Interviewer: A phenylalanine on one of the target's helices sits where two loops of the starting nanobody meet. The target is a bacterial addiction module antidote protein of the HigA family.

Target sequence: MSKSSTTTNGPVNRLPPVHPGEVLREELKERGLTASALSRALDVPVTRVTDVLNGRRGVTADTALRLARFFGGSPQFWLNLQQSHDLKVAEAKAGDVIRKRVRPAA

Starting nanobody: QVQLVESGGGLVQAGGSLRLSCAASRSLLRFHPVGWYRQAPGKQRELVADISLTGSTNYADSVKGRFTIARDNAKNTAYLQMNSLKPEDTAVYYCNAKYALRQGEQLWGQGTQVTVSS

Backbone model:
Amino acid sequence: MSKSSTTTNGPVNRLPPVHPGEVLREELKERGLTASALSRALDVPVTRVTDVLNGRRGVTADTALRLARFFGGSPQFWLNLQQSHDLKVAEAKAGDVIRKRVRPAA
Amino acid sequence: QVQLVESGGGLVQAGGSLRLSCAASRSLLRFHPVGWYRQAPGKQRELVADISLTGSTNYADSVKGRFTIARDNAKNTAYLQMNSLKPEDTAVYYCNAKYALRQGEQLWGQGTQVTVSS
């Protein structure tokens, strides 16, 4: 089904993938907290924190719950960041192949 | 030390266009939701548009189809493209960033005047 659309002139969003670790790294910097201090506050091994900060590990539901408890807000904030990041990376990597090989259901 | 600076306001005839920019002095906008608000004389400040960290947008009914919000996280800048301007769009426009991890904290720019003449 094709959809007609009105063309508009306007700025386009440039939202490269943002790993949740980048957001966390900026917040630690603003608060003057080390990864070690955060790991103690979250009651997790420091490597779990440093792996997230360096983009080697994603934010799981368990980590999101701990982060939301410590910083406030919702664990969904962290999970949405993770999901958005994963979708953008997957789209960049395999989007063309997926569109070519997977057809919408009729 | 973080500041939001709006630019791009001015006088324009009805039906015209303006593009507002909001720049932050640090990487603030990359990691926080951003919005544009406006306040006409004698009226309360109202939300015009906002955009989440992941790109979800929301618009006031009065501007849908005419205004577009966008963000460029690499440039730490947010934009409001205003097309088909009407005299009722005349207001001071403010950029706003909300701290997602610091509930209730938010930062406002100084505002830029938009005046739409008949």
């Amino acid at each position: 089904m094709s959809k007609s659309s009105t063309t508009t002139n306007g700025p386009v969003n440039r939202l490269p993938p943002v790993h949740p670790g980048e957001v966390l790294r900026e917040e630690l910097k603003e608060r003057g907290l080390t990864a070690s201090a955060l790991s103690r506050a979250l009651d997790v091994p420091v490597t779990r924190v440093t792996d997230v900060l360096n983009g080697r590990r994603g934010v799981t539901a368990d980590t999101a719950l701990r982060l939301a408890r410590f910083f406030g807000g919702s664990p969904q904030f962290w999970l949405n960041l993770q999901q958005s990041h994963d979708l953008k990376v997957a789209e960049a990597k395999a989007g063309d192949v997926i569109r070519k090989r997977v057809r919408p259901a009729a | 030390q973080v500041q939001l600076v709006e630019s791009g306001g001015g006088l324009v005839q009805a039906g015209g266009s303006l593009r507002l920019s909001c720049a932050a002095s640090r990487s603030l906008l990359r990691f926080h939701p951003v919005g544009w608000y406006r306040q006409a004389p004698g009226k309360q400040r109202e939300l015009v548009a906002d955009i989440s960290l992941t790109g979800s947008t929301n618009y006031a009914d009065s501007v849908k189809g005419r205004f577009t919000i966008a963000r460029d996280n690499a440039k730490n800048t947010a934009y409001l493209q205003m097309n088909s301007l009407k005299p009722e769009d005349t207001a001071v426009y403010y950029c706003n960033a909300k701290y997602a991890l610091r509930q209730g904290e938010q930062l406002w720019g100084q505002g830029t005047q938009v005046t739409v003449s008949s």

What does the site look like?

Designer: Every structure and outcome here is computed, and none is measured. Numbering runs sequentially along each chain, without an antibody scheme. That phenylalanine is the target's Phe77, touched by the binder's Leu53 in CDR2 and Ala100 and Leu101 in CDR3. Nearby is an acidic helix carrying Glu22, Glu26, Glu27 and Glu30, where the binder's Arg26, Arg30 and Arg102 form salt bridges.

Interviewer: Each trial is compared with the parent, the best design so far. What happens with Gln103 to Pro, in the binder's CDR3?

Designer: Computed binding goes up. The glutamine has no lasting contact, whereas proline rests against the target's Gly72. Its ring restricts the backbone, so it may also steady the loop. Pro103 is carried forward.

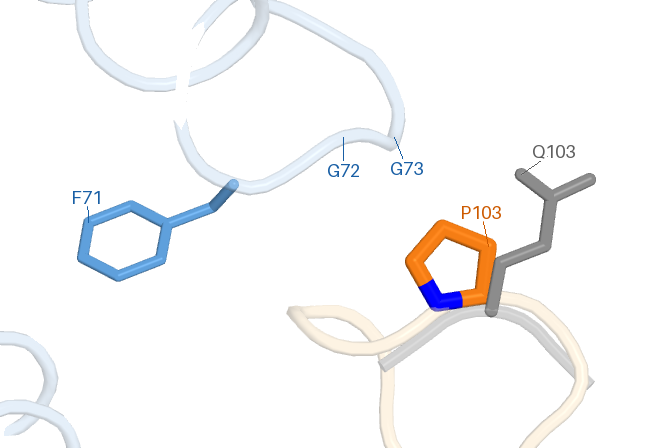
Gln103 to Pro near the target's Phe71, Gly72 and Gly73, with the old side chain gray, the new one orange and target residues blue. Each close-up shows one of several predicted models, with close polar atoms joined by dashes; the description keeps to bonds found in a majority of the models.

Interviewer: And Gly55 to Phe, in CDR2?

Designer: The design ranks about level with the parent. Glycine only grazes the target's Leu15, while the ring reaches its Asn13 and Pro17. But the binder's Arg71 leaves Leu15, and its Asn73 loses a backbone hydrogen bond to the target's Arg14. Gains and losses may cancel, and the parent stays.

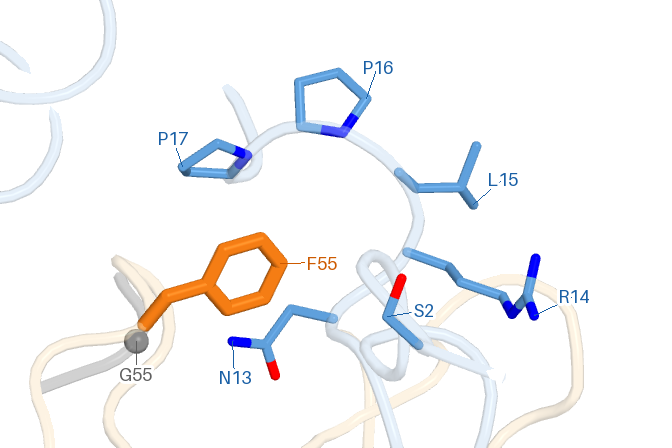
Gly55 to Phe beside the target's Asn13, Arg14, Leu15 and Pro17.

Interviewer: What about Phe31 to Arg, in CDR1?

Designer: It is predicted to be harmless, but no advance. Phenylalanine lies against the target's Glu22, Val23 and Glu26. Arginine keeps the latter two and forms salt bridges with Glu27 and Glu30, while the binder's Arg30 gains one with Glu26. Exposed charge pairs compete with water, which may limit their value. Phe31 stays.

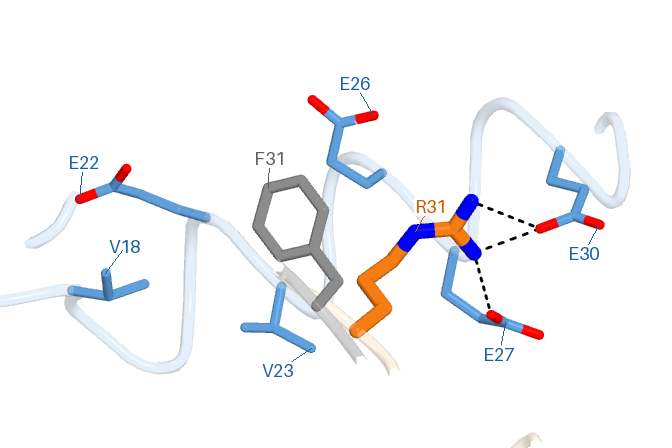
Phe31 to Arg among the target's Glu22, Val23, Glu26, Glu27 and Glu30.

Interviewer: How does Pro103 to Arg fare?

Designer: It ranks lower. Proline sits against the target's Gly72, but with arginine the complex cannot be placed reliably, so there are no new contacts to interpret. The parent keeps its proline.

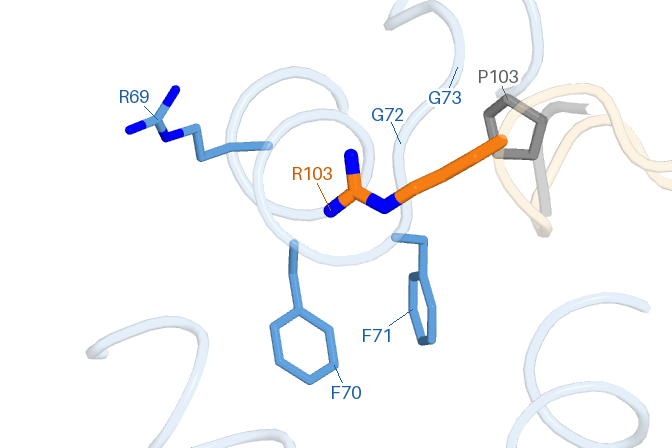
Pro103 to Arg near the target's Phe71, Gly72 and Gly73.

Interviewer: What does Gly55 to Glu do?

Designer: Computed binding holds steady. Where glycine brushes the target's Leu15, glutamate lies against Asn13 and Leu15 and pairs with the positive Lys88. The binder's Asn73 also reaches Leu15, while its Arg19 loses the target's Pro11. Complementary charge brings no net benefit here, and the change is not kept.

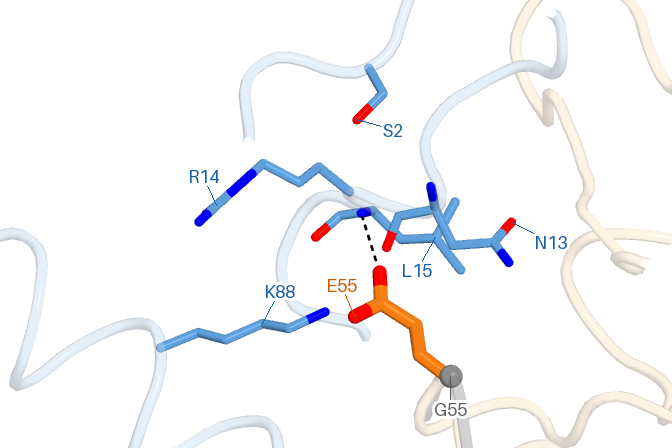
Gly55 to Glu beside the target's Asn13, Leu15 and Lys88.

Interviewer: And Leu101 to Tyr, in CDR3?

Designer: That change is predicted to be harmful. Leucine nestles against the target's Glu27, Phe77 and Trp78, with a backbone hydrogen bond to Arg31. Tyrosine gives no trustworthy binding arrangement. Its larger ring may not fit, though that is only an inference. Leucine stays.

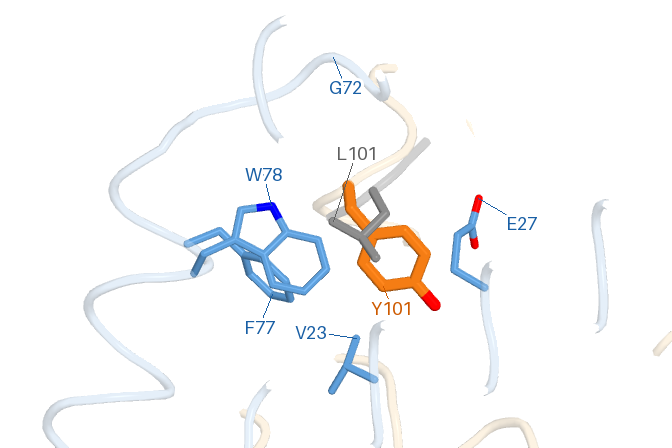
Leu101 to Tyr near the target's Glu27, Phe77 and Trp78.

Interviewer: What about Leu29 to Lys, in CDR1, together with Gly55 to Phe?

Designer: The modelled interface improves greatly. Leu29 has no stable partner, but lysine lies along the target's Glu22 and forms a salt bridge with it. The binder repositions, and Phe55 now covers the target's Leu15 and Lys88, where glycine only skims Leu15. The binder's Ser27 meets Glu26, its Arg30 trades Glu22 for Glu26 and Glu30, and its Phe31 leaves Glu22.

Phe55 alone makes no difference on this same parent, so the lysine seems to matter, but it is untested alone and may need the ring. Both changes are carried forward.

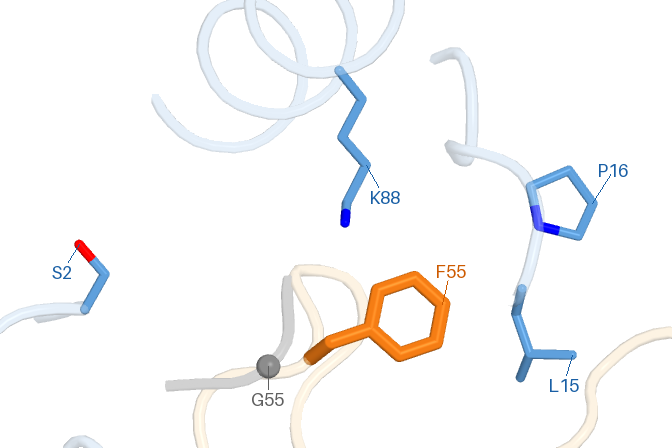
Gly55 to Phe beside the target's Leu15, Pro16 and Lys88.

Interviewer: How does Leu101 to Ile compare?

Designer: Computed binding goes down. In this parent, leucine touches the target's Val23, Glu27, Phe71, Phe77 and Trp78. Isoleucine keeps Glu27 and the aromatic rings but loses Val23 and the backbone hydrogen bond to Arg31. The binder's Leu53 also leaves Val23, and its Arg30 switches a salt bridge from Glu26 to Glu27. The two side chains are equal in size, so branching nearer the backbone may be the problem. The parent stands.

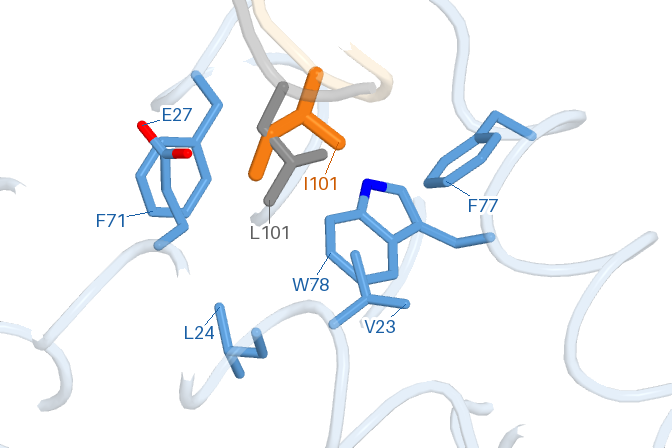
Leu101 to Ile among the target's Val23, Glu27, Phe71, Phe77 and Trp78.

Interviewer: And next door, Ala100 to Ile?

Designer: The modelled interface deteriorates. Alanine touches the target's Phe77, and isoleucine adds Val23, but the binder moves. Its Leu53 comes off Phe77, its Lys29 no longer lies along Glu22, and its Arg30 again swaps a salt bridge from Glu26 to Glu27. The extra bulk appears to displace neighbouring contacts, so alanine is retained.

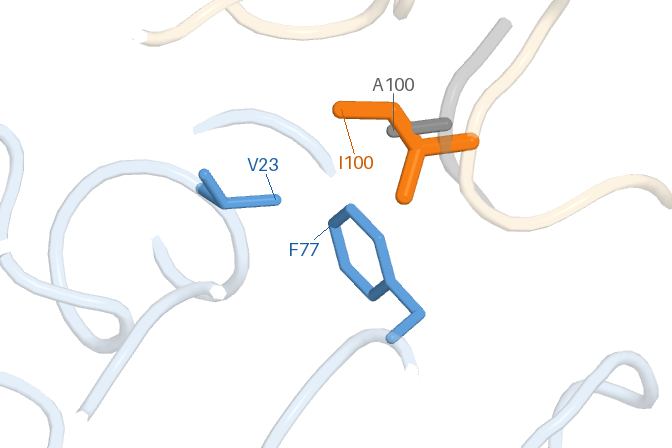
Ala100 to Ile beside the target's Val23 and Phe77.

Interviewer: What happens with Arg26 to Met, in CDR1?

Designer: It is predicted to be helpful. Arginine forms a salt bridge with the target's Glu30, and methionine makes no persistent contact. The binder's Arg30 now lies against Glu30 and pairs with Glu27 instead of Glu26. Perhaps the two arginines compete for Glu30, but Arg30 rearranges similarly in both lower-ranked isoleucine variants, so the contacts do not settle the reason. Met26 joins the parent.

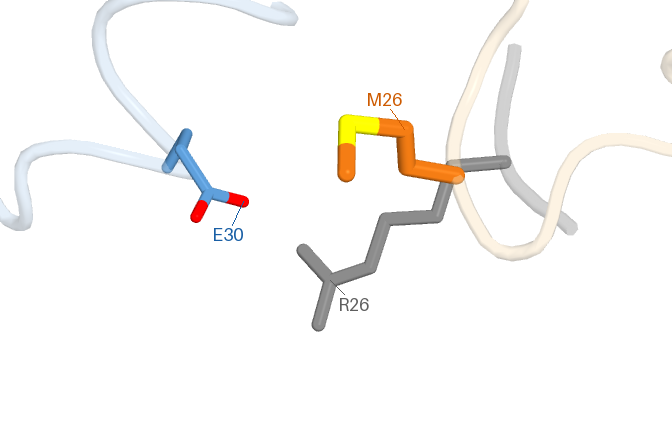
Arg26 to Met near the target's Glu30.

Interviewer: What about Leu101 to Phe with Pro103 to Ala?

Designer: Computed binding goes down sharply. Phenylalanine keeps leucine's side-chain partners and adds the target's Val23, but loses the backbone hydrogen bond to Arg31. Alanine gives up proline's contact with Gly72, and the binder's Arg102 loses its salt bridge with Glu27. Either change could be responsible, and neither is kept.

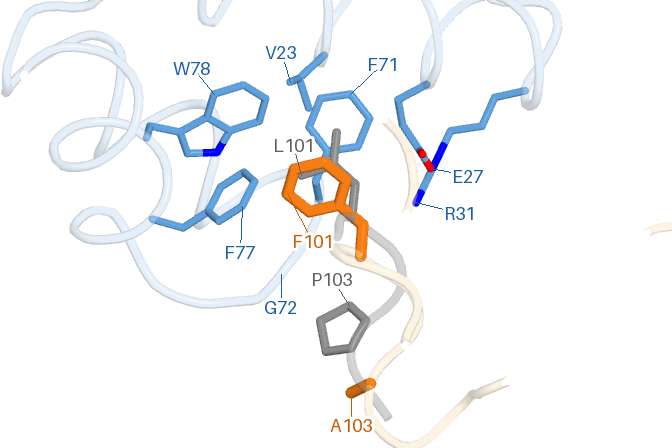
Leu101 to Phe and Pro103 to Ala near the target's Glu27, Arg31, Gly72 and Phe77.

Interviewer: And Thr57 to Val, in CDR2?

Designer: The ranking hardly moves. Threonine skims the target's Thr6, Thr7 and Thr8, near its N-terminus, and valine skims Thr7 and Thr8. Replacing the hydroxyl with a methyl seems to matter little at so loose a contact. The parent is unchanged.

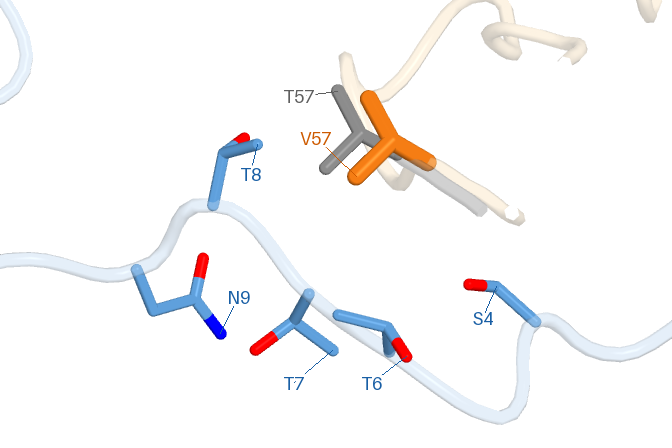
Thr57 to Val near the target's Thr6, Thr7 and Thr8.

Interviewer: What does Thr57 to Ser give?

Designer: That is predicted to be harmless. Serine keeps the hydroxyl but lacks the methyl, and threonine's faint contacts with the target's threonines fade away. They appear to contribute little. With nothing gained, Thr57 remains.

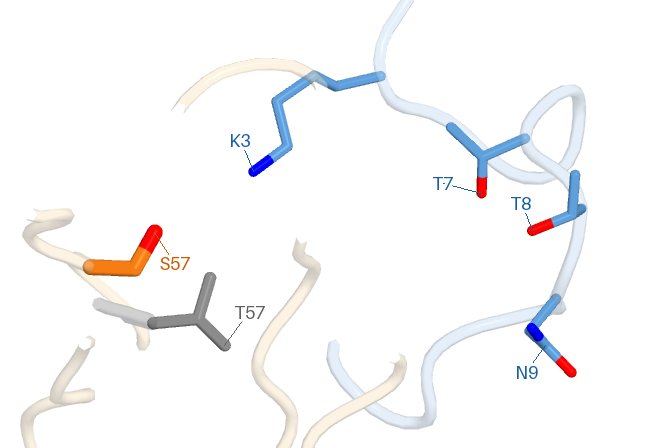
Thr57 to Ser near the target's Thr7, Thr8 and Asn9.

Interviewer: How about Ser56 to Glu, in CDR2, with Leu101 to Phe?

Designer: This design ranks much lower. Serine grazes the target's Thr8 and Asn9, while glutamate settles against Thr7. Phe101 again adds Val23 and loses the hydrogen bond to Arg31. The binder shifts, separating its Arg102 from Glu27 and its Pro103 from Gly72. Phe101 is never tested alone, but it appears in both of these large declines, which suggests that a ring here disturbs CDR3. The parent stays.

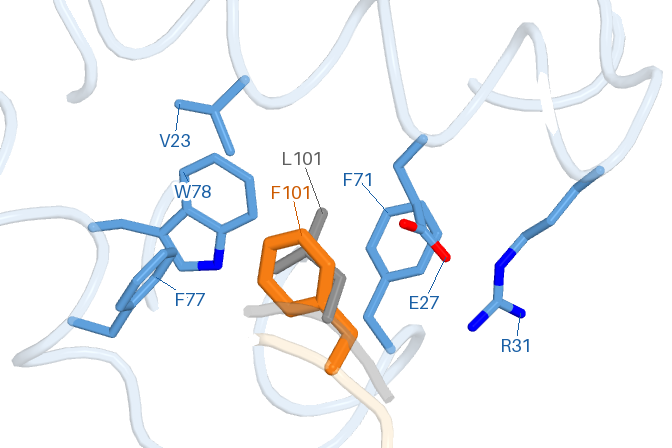
Leu101 to Phe among the target's Val23, Glu27, Arg31, Phe77 and Trp78.

Interviewer: And Thr57 to Gln?

Designer: Computed binding is essentially unchanged. Of the target's threonines that Thr57 brushes, glutamine grazes only Thr8. The longer polar side chain finds no firm partner and is not adopted.

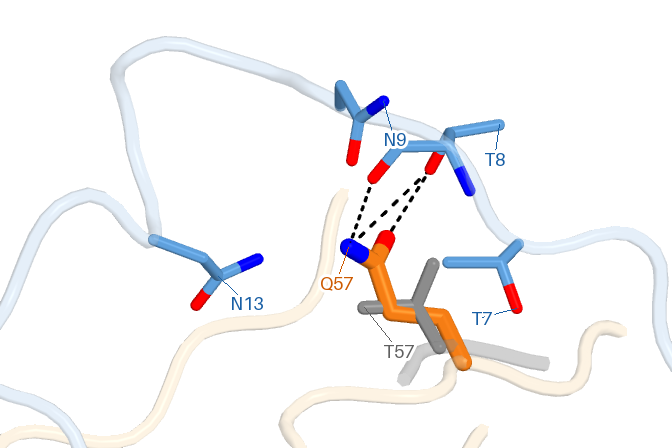
Thr57 to Gln near the target's Thr7, Thr8 and Asn9.

Interviewer: What happens with Arg30 to Pro, in CDR1?

Designer: The modelled interface deteriorates severely. Arginine stretches along the target's Glu26 and Glu30 and forms salt bridges with Glu27 and Glu30. Proline keeps only the Glu26 contact, although the binder's Met26 moves onto Glu30. Losing the charge is a likely cause, and proline may also distort the loop. Arg30 is retained.

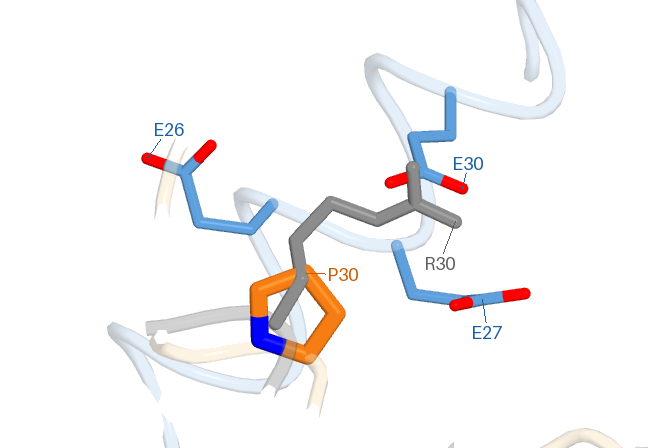
Arg30 to Pro facing the target's Glu26, Glu27 and Glu30.

Interviewer: And Lys29 to Arg together with Tyr59 to Gln, in CDR2?

Designer: The pair ranks alongside the parent. Arginine preserves lysine's packing and salt bridge with the target's Glu22 and also touches Glu26. Tyrosine brushes the target's Thr7, while glutamine brushes Ser2 and Ser5. Either positive side chain seems able to serve Glu22, though the changes are not separated. Neither is carried forward.

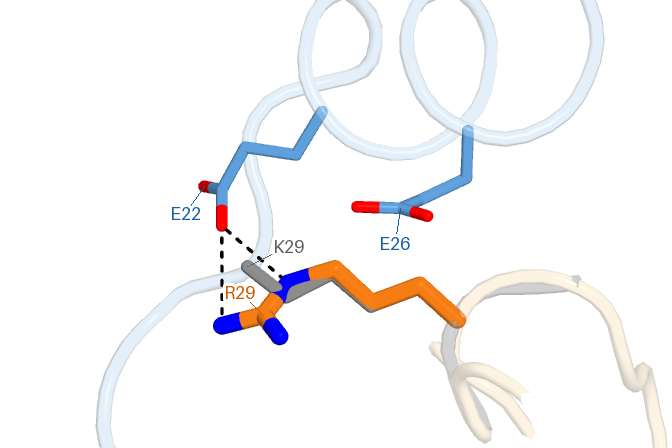
Lys29 to Arg beside the target's Glu22 and Glu26.

Interviewer: What about Thr57 to Ile?

Designer: The modelled interface neither improves nor deteriorates. Threonine's light contacts shrink to a glancing one with the target's Thr6. Extra hydrophobic bulk apparently finds nothing to bury itself against, and the parent stays.

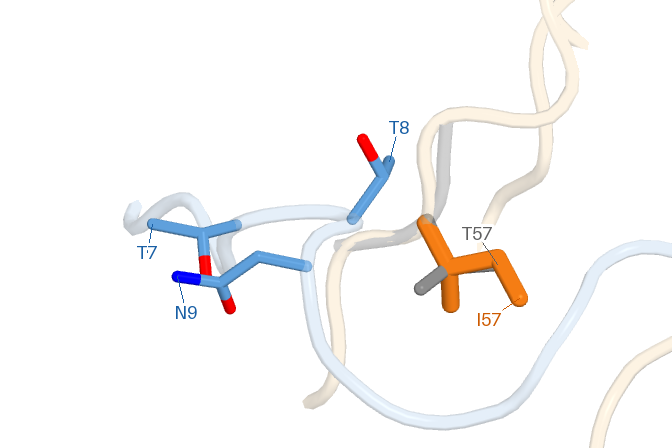
Thr57 to Ile near the target's Thr7, Thr8 and Asn9.

Interviewer: And Thr54 to Arg, in CDR2?

Designer: Computed binding stays about where it is. Threonine rests on the target's Leu81 and Ser84. Arginine keeps both and reaches Asn80, but forms no salt bridge, which may be why its length earns nothing. Thr54 is kept.

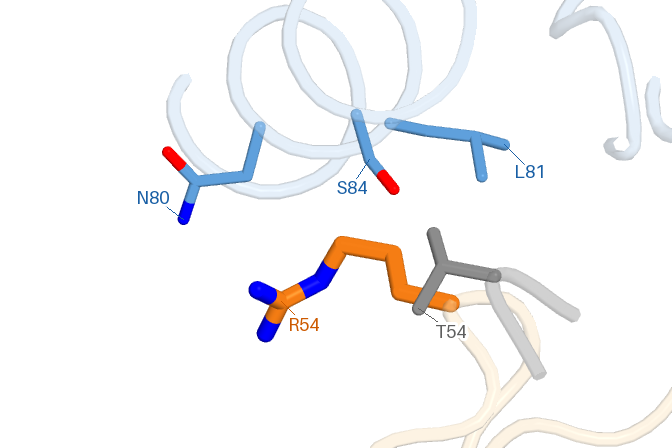
Thr54 to Arg beside the target's Asn80, Leu81 and Ser84.

Interviewer: Which design comes out best overall?

Designer: The one combining Arg26 to Met, Leu29 to Lys, Gly55 to Phe and Gln103 to Pro. It ranks far higher than the start, and its interface is predicted with confidence.

Final nanobody: QVQLVESGGGLVQAGGSLRLSCAASMSLKRFHPVGWYRQAPGKQRELVADISLTFSTNYADSVKGRFTIARDNAKNTAYLQMNSLKPEDTAVYYCNAKYALRPGEQLWGQGTQVTVSS

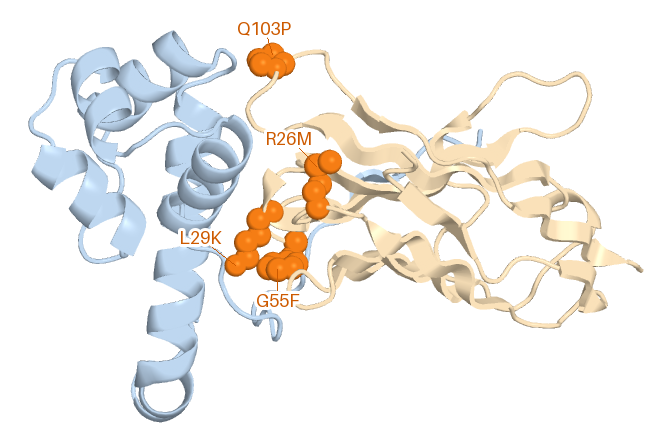
The whole final complex, with the target pale blue, the binder pale orange and side chains that differ from the start as orange spheres.

Interviewer: So what does this target want from a binder?

Designer: The predictions favor a close fit around the target's Phe77, which the binder's His32, Leu53, Ala100 and Leu101 all touch. Position 100 does better with small alanine than with isoleucine. Position 101 favors leucine, which also meets Phe71 and Trp78 while its backbone hydrogen-bonds to Arg31. Beside it, proline at 103 suits the target's Gly72.

Along the acidic helix, they favor well-placed positive charge: lysine or probably arginine at 29 for Glu22, and arginine at 30 for Glu27 and Glu30, with Arg102 also pairing with Glu27. More is not always better, since arginine adds nothing at 31 and ranks below methionine at 26.

In CDR2, Phe55 covers the target's Leu15, Val18 and Lys88, though its predicted benefit appears only alongside Lys29. Position 54 accepts threonine or arginine, and position 57 is indifferent to every replacement tried. The predictions argue against aromatic rings or isoleucine at 101, isoleucine at 100, arginine at 103 and proline at 30.